The target is D-glycero-beta-D-manno-heptose-1,7-bisphosphate 7-phosphatase, from Pseudomonadota.

Its sequence is: MKLIILDRDGVINQDRDDFVKSVDEWIPVEGSMDAVAFLTQAGYTVAVATNQSGIGRKYFTVQNLTEMHAKMHRLVRQAGGEINGIWFCPHTDADNCNCRKPKPGMIEDIIGRFNAQASETWLVGDSLRDLQAIDAVGGKPALVLTGKGKKTLSQHGHELPEHTQVFDTLLDFSQYIMQENAAPQAD

Our starting minibinder is: RTVKEAAEELAELLQEELERRGHNAEVLAENIAPDEVGSNWVDFLVSFLFPGFVIEKFITFEAEIDPNN

The two are predicted to dock like this:
């Protein structure tokens, strides 16, 4: 199974310091809808794994989140892509759960449910916790420089997981994946 | 058969399958209202409520009804 896991905030949609709390605040990063479409066309299963502590903090409701994810679903579909599932963790750090990134609980569940190989699975994120979550299962970390990505690189570049690949945007990552699929494969 | 009844049937089937596989999750399904007036797409949201996290799956169908009716 060819699997790519995406962070939502700062990767698919524009990040906000005060949380993305409503459909009006959920705005695609330029090119991200096409990026998901390209990953789908390349034969990848695409899943989202997102920390949503705004629910645990009571800054917005599950209904607000549903409306945002309905918008995301429709925009991705309109671009010709598919998100095969959305995992979200509603907890804060104080909840000490096992699913909030950098803990790999959501990542492990995604890999298991799609029957994928962890070592062949990408996670695309904008923060160190995203990269740590996929590294914890032996997967392939990709850092994008949208959202918090430039800050992540400048503040944590020396401690990124080994073999982390860096891309300007999710669209650039998707173009890299498309090129890899077009290249002859070694046996 | 209504859209609501179809969603309830889907949730029941998925709930039974999860229980057969030994998973501890509640399954909810609902029809999501279209963003656009006059859309012929019918969206369902299936939510799997696990103890630690939630899985959301959107399922989209093209309307079966003749748009000229």
């Amino acid at each position: 199974m060819k699997l790519i896991i995406l962070d939502r905030d700062g990767v698919i949609n524009q990040d906000r310091d005060d949380f993305v709390k409503s459909v009006d605040e959920w705005i695609p990063v330029e090119g991200s809808m096409d990026a998901v479409a390209f990953l789908t066309q390349a034969g990848y299963t695409v899943a989202v794994a997102t920390n949503q502590s705004g629910i645990g903090r009571k800054y917005f409701t599950v209904q607000n989140l549903t409306e945002m994810h309905a918008k995301m679903h429709r925009l991705v579909r309109q671009a010709g892509g598919e998100i095969n599932g959305i995992w979200f963790c509603p907890h804060t750090d104080a909840d000490n759960c096992n699913c909030r990134k950098p803990k790999p609980g959501m990542i492990e569940d995604i890999i298991g449910r799609f029957n994928a190989q962890a070592s062949e699975t990408w996670l695309v994120g904008d923060s160190l916790r995203d990269l740590q979550a996929i590294d914890a299962v032996g997967g392939k970390p990709a850092l994008v420089l949208t959202g918090k990505g430039k800050k992540t690189l400048s503040q944590h570049g020396h401690e990124l997981p080994e073999h982390t690949q860096v891309f300007d945007t999710l669209l650039d990552f998707s173009q890299y994946i498309m090129q890899e699929n077009a290249a002859p494969q070694a046996d | 058969r209504t859209v609501k009844e179809a969603a309830e049937e889907l949730a029941e089937l998925l709930q039974e399958e999860l229980e057969r596989r030994g998973h501890n999750a509640e399954v909810l399904a609902e029809n999501i209202a279209p963003d656009e007036v006059g859309s012929n797409w019918v969206d369902f949201l299936v939510s799997f409520l696990f103890p630690g996290f939630v899985i959301e799956k959107f399922i989209t169908f093209e309307a079966e009804i003749d748009p000229n009716n």

The structures and binding effects that follow, however plausible, are computed rather than measured.

We begin with D35I, on the binder's first strand, where Asp35 only grazes the target's Arg74. For this variant, predicted binding improves greatly, and it becomes the parent, the design we build on. Ile35 rests against target Ala70 and Arg74, and the pose shifts: binder Leu45 gains target His69, Ala70 and His73, while binder Glu56 and Phe58 lose some packing. A branched hydrocarbon probably suits this face of the target helix better than a carboxylate, which is costly to bury.

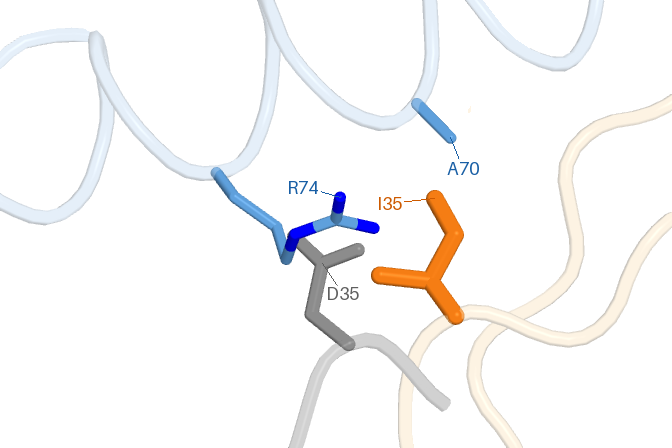
D35I beside target Ala70 and Arg74, with the old binder laid onto the new pose; the old side chain is gray, the new one orange and the target's residues blue. Only one of the repeated predictions is pictured each time, with dashes for its possible hydrogen bonds; a bond that most other predictions lack is treated as absent in the text.

Next is L45P, on the second strand, where Leu45 lies against target Thr66, His69, Ala70 and His73. On this prediction, L45P would make binding much weaker, so the parent stays. Pro45 keeps only Thr66, and new contacts from binder residues 30 to 32 do not compensate. Proline likely lacks the reach to cover this patch, and may also disturb the strand.

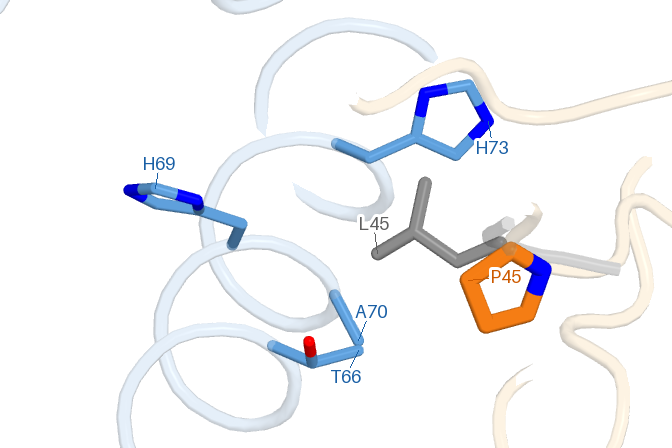
L45P with target Thr66, His69, Ala70 and His73.

G52L replaces a loop glycine whose backbone hydrogen-bonds to target His91. As modeled, it appears to impair binding severely. The variant cannot be placed reliably on the target, so we can only infer that the loop needs glycine's small size or backbone freedom.

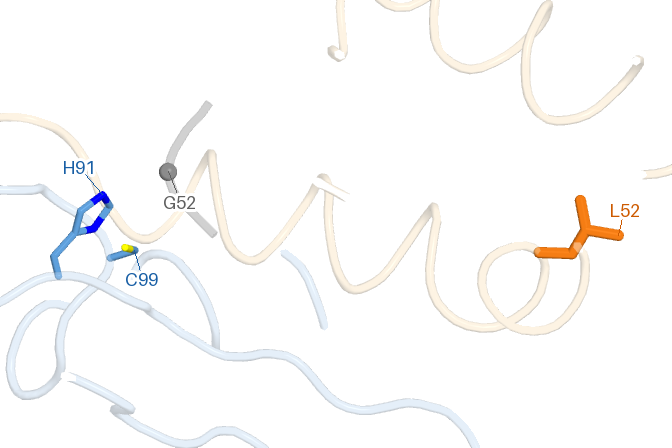
G52L laid onto the parent's pose, near target His91 and Cys99.

E56R takes us to the third strand. Glu56 hydrogen-bonds to target Thr66 and His69, leans on that histidine, and pairs backbone to backbone with target Ile86. The change seems to hurt predicted binding badly, and no dependable arrangement emerges. Arginine is longer and oppositely charged, and presumably cannot replace glutamate as a hydrogen-bond acceptor.

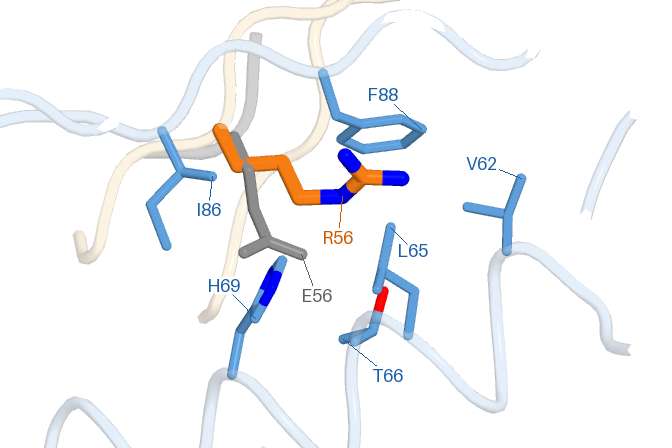
E56R laid onto the parent's pose, among target residues including Thr66, His69 and Ile86.

L45H+G52Y changes both the leucine facing the target helix and the glycine bonded to target His91. This variant gives a large predicted loss of affinity, with no trustworthy binding geometry. A polar ring at 45 or bulk at 52 could be responsible; this step cannot separate them.

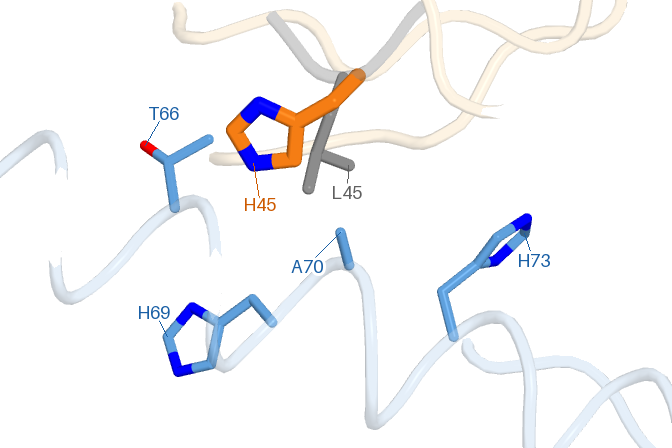
L45H with target Thr66, His69, Ala70 and His73.

Now take L45R alone, again replacing the leucine that covers target Thr66, His69, Ala70 and His73. For this variant, modeled binding deteriorates sharply, and the binder's position becomes uncertain. The patch seems to favor leucine's shape and nonpolar surface over a long, charged side chain.

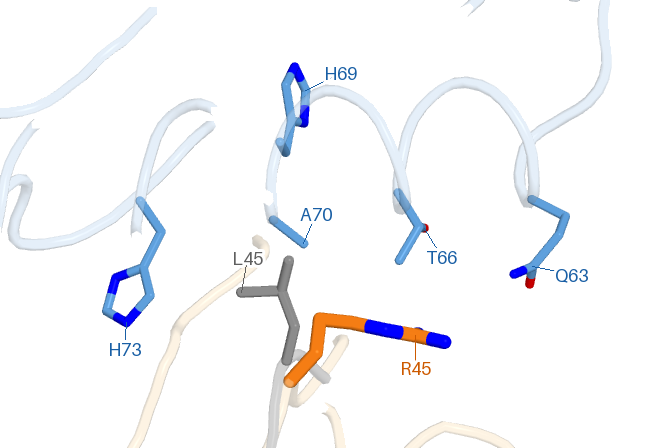
L45R with target Gln63, Thr66, His69, Ala70 and His73.

N31Y sits in a binder loop, where Asn31 touches target Val62 and hydrogen-bonds to Gln63. On this prediction, the mutation would make binding weaker. Tyr31 still meets Val62 but loses the hydrogen bond, suggesting that the small amide offers something a large ring does not.

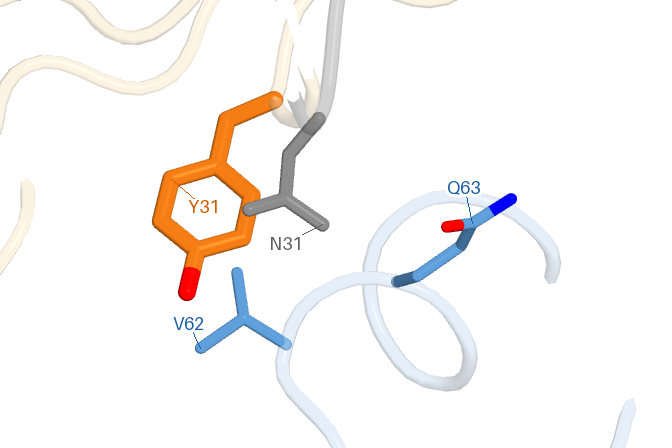
N31Y beside target Val62 and Gln63.

What we model next is I35S, replacing the isoleucine that rests on target Ala70 and Arg74, and it appears to impair binding. Ser35 hydrogen-bonds to the backbone of Ala70, but the isoleucine's packing is gone, and binder Leu45 loses target His73. Despite new contacts from binder Asn31 and Ala33, nonpolar coverage seems to be worth more here.

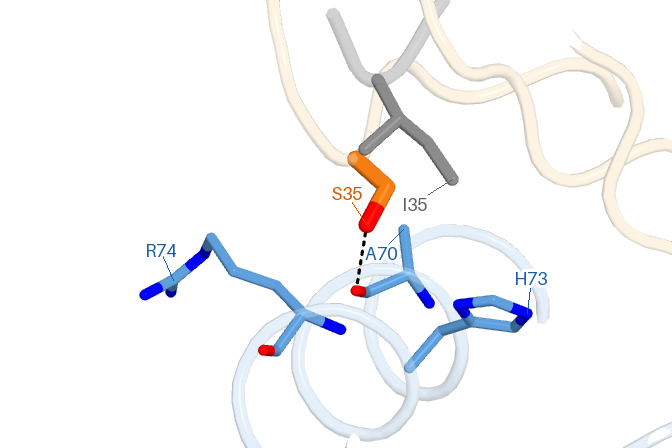
I35S with target Ala70, His73 and Arg74.

K57S shortens a third-strand lysine that hydrogen-bonds to the backbone of target Asn84. The change seems to do little to predicted binding, and we keep the parent. Ser57 makes no lasting target contact, so the lysine's bond probably contributes little.

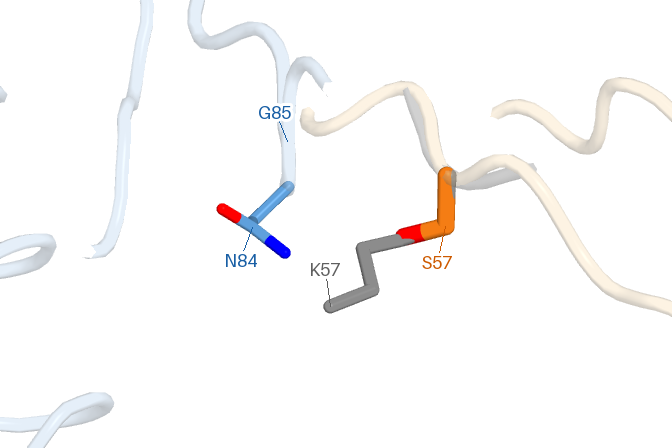
K57S near target Asn84 and Gly85.

N31R+L45F alters the asparagine at target Val62 and Gln63 together with the leucine farther along that helix. The result is a large predicted loss of affinity. Arg31 only brushes Val62, Phe45 retains just target Thr66, and binder Glu56 loses its hydrogen bond to that threonine. The larger side chains may fit poorly, though neither can be blamed alone.

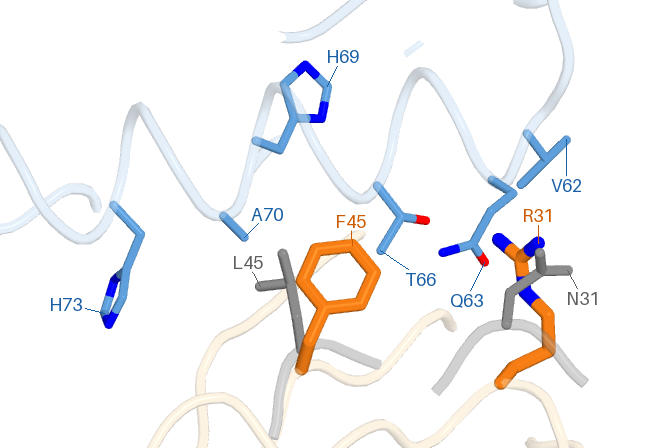
N31R+L45F with target Val62, Gln63, Thr66, His69, Ala70 and His73.

E56L replaces the glutamate bonded to target Thr66, His69 and Ile86. For this variant, computed binding deteriorates greatly, and no convincing complex forms. Since leucine and arginine both fare badly, the likely requirement is the carboxylate and its hydrogen bonds.

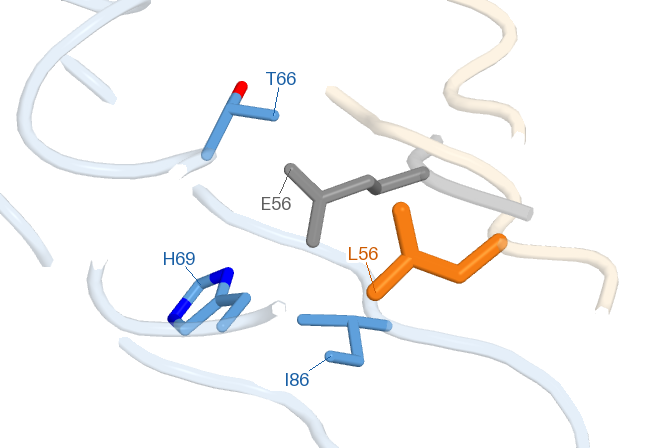
E56L with target Thr66, His69 and Ile86.

With N31H we return to the loop asparagine that meets target Val62 and Gln63. On this prediction, binding would be much weaker. His31 touches both but, like tyrosine, lacks the hydrogen bond, and binder Phe58 loses target His73. The missing bond may matter, although the contacts do not clearly explain so large a drop.

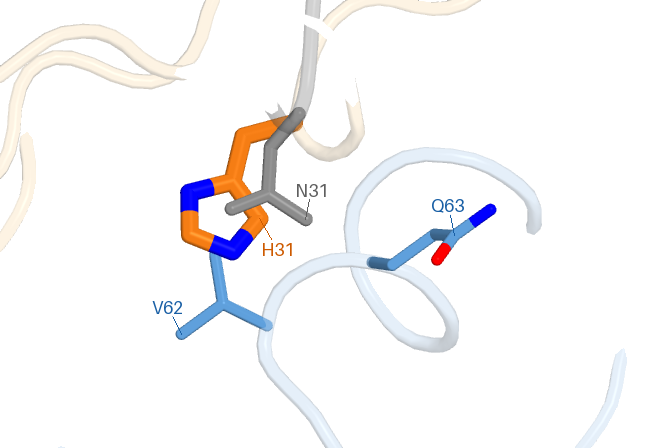
N31H beside target Val62 and Gln63.

F58W enlarges a third-strand ring lying against target His73 and Arg77. As modeled, it appears to leave binding essentially unaffected, so the parent still carries only D35I. Trp58 meets the same residues, and its extra surface apparently adds nothing useful.

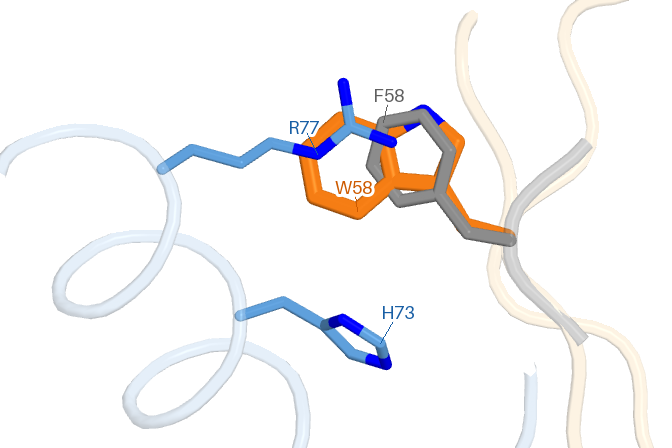
F58W beside target His73 and Arg77.

S47P is on the second strand, where Ser47 skims target Val62 and Thr66. The change seems to help predicted binding, and we carry it forward. Pro47 itself only grazes Thr66. Elsewhere, binder Ile35 gains target His73 and binder Glu56 regains target Phe88, while binder Leu45 loses target Ala70. Proline may act indirectly, restraining the backbone in a shape that seats the binder better.

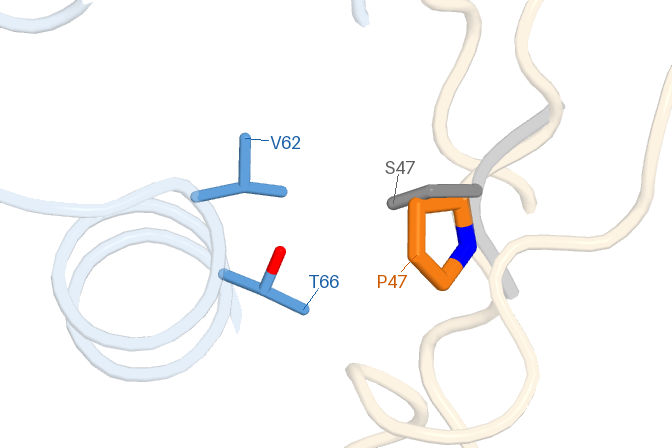
S47P near target Val62 and Thr66.

On that parent comes R1M+F58A. Arg1 has no persistent target contact, while Phe58 lies against target His73 and Arg77. The variant gives a predicted gain in affinity and becomes the parent. Met1 also stays off the target, and Ala58 just brushes His73. The backbones of binder Glu30 and Pro34 now hydrogen-bond to target Gln63 and Arg74, respectively; binder Ala33 gains target Glu67, and binder Phe50 leaves target Arg113. Removing the ring may let the first strand settle closer, but neither mutation is tested alone.

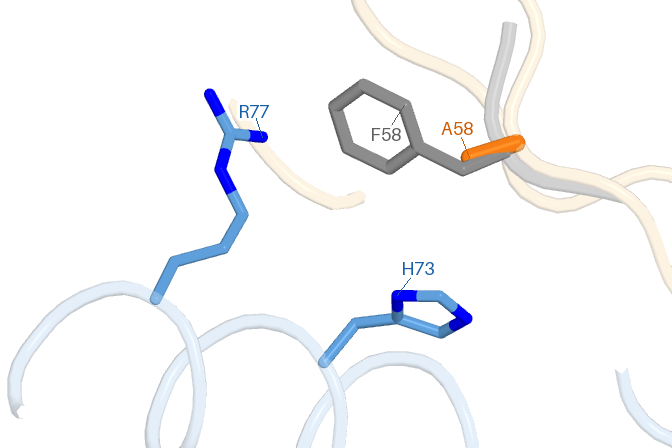
F58A beside target His73 and Arg77.

W41Y changes a second-strand tryptophan with no sustained target contact. For this variant, predicted binding persists about unchanged, and the parent stays. Tyr41 is likewise away from the interface, which probably explains the tolerance.

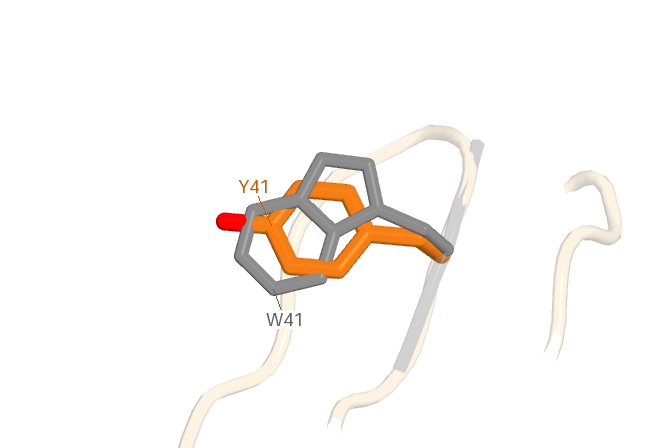
W41Y, with no target residue close enough to draw.

In E30F+I35M, we replace the loop glutamate whose backbone bonds to target Gln63, and the isoleucine now nestled among target Ala70, His73, Arg74 and Arg77. On this prediction, binding would be much weaker, and we keep the parent. The variant has no reliable placement. Flexible methionine may fit less snugly, or phenylalanine may upset the loop; we cannot tell which.

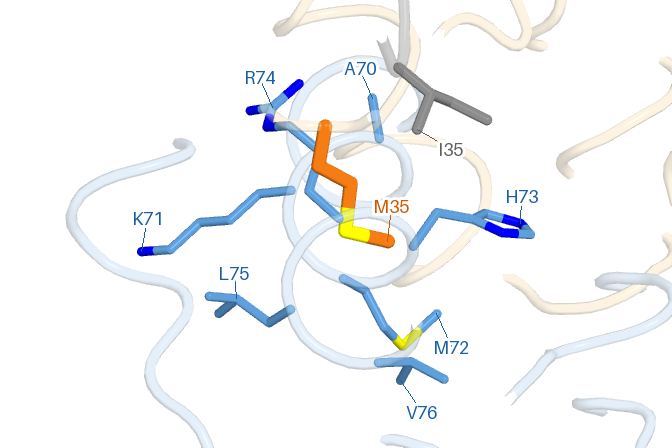
I35M laid onto the parent's pose, beside target residues Ala70 through Val76.

The best design overall carries R1M+D35I+S47P+F58A and is predicted to bind far better than the start, with a confidently modeled interface.

Its sequence is: MTVKEAAEELAELLQEELERRGHNAEVLAENIAPIEVGSNWVDFLVPFLFPGFVIEKAITFEAEIDPNN

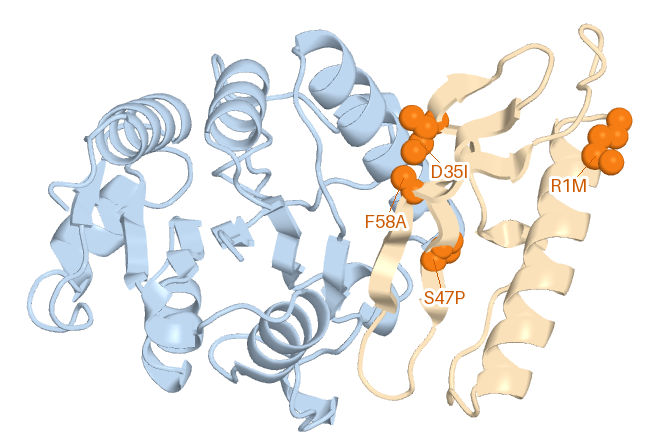
The final complex, with the target pale blue, the binder pale orange and side chains that differ from the start as orange spheres.

So what does this target want? Along its helix from Thr66 to Arg77, the predictions favor medium-sized, branched hydrocarbons: the binder's Ile35 and Leu45. They also favor binder Glu56, which hydrogen-bonds to target Thr66 and His69, while the backbones of binder Val54 and Glu56 pair with the target strand at Phe88 and Ile86. Binder Phe53 and Ile55 cover target Trp87, and binder Glu36 and Asp43 form salt bridges with target Arg77, though no step tests these positions.

Around that core, the predictions favor a binder with Gly52, Pro47 and Asn31, even though that asparagine's hydrogen bond is absent from the final model. Positions 41 and 57 tolerate the changes tried, and 58 needs no ring, at least alongside Met1. They argue against aspartate or serine at 35, proline or arginine at 45, rings at 31, bulk at 52, and giving up the carboxylate at 56.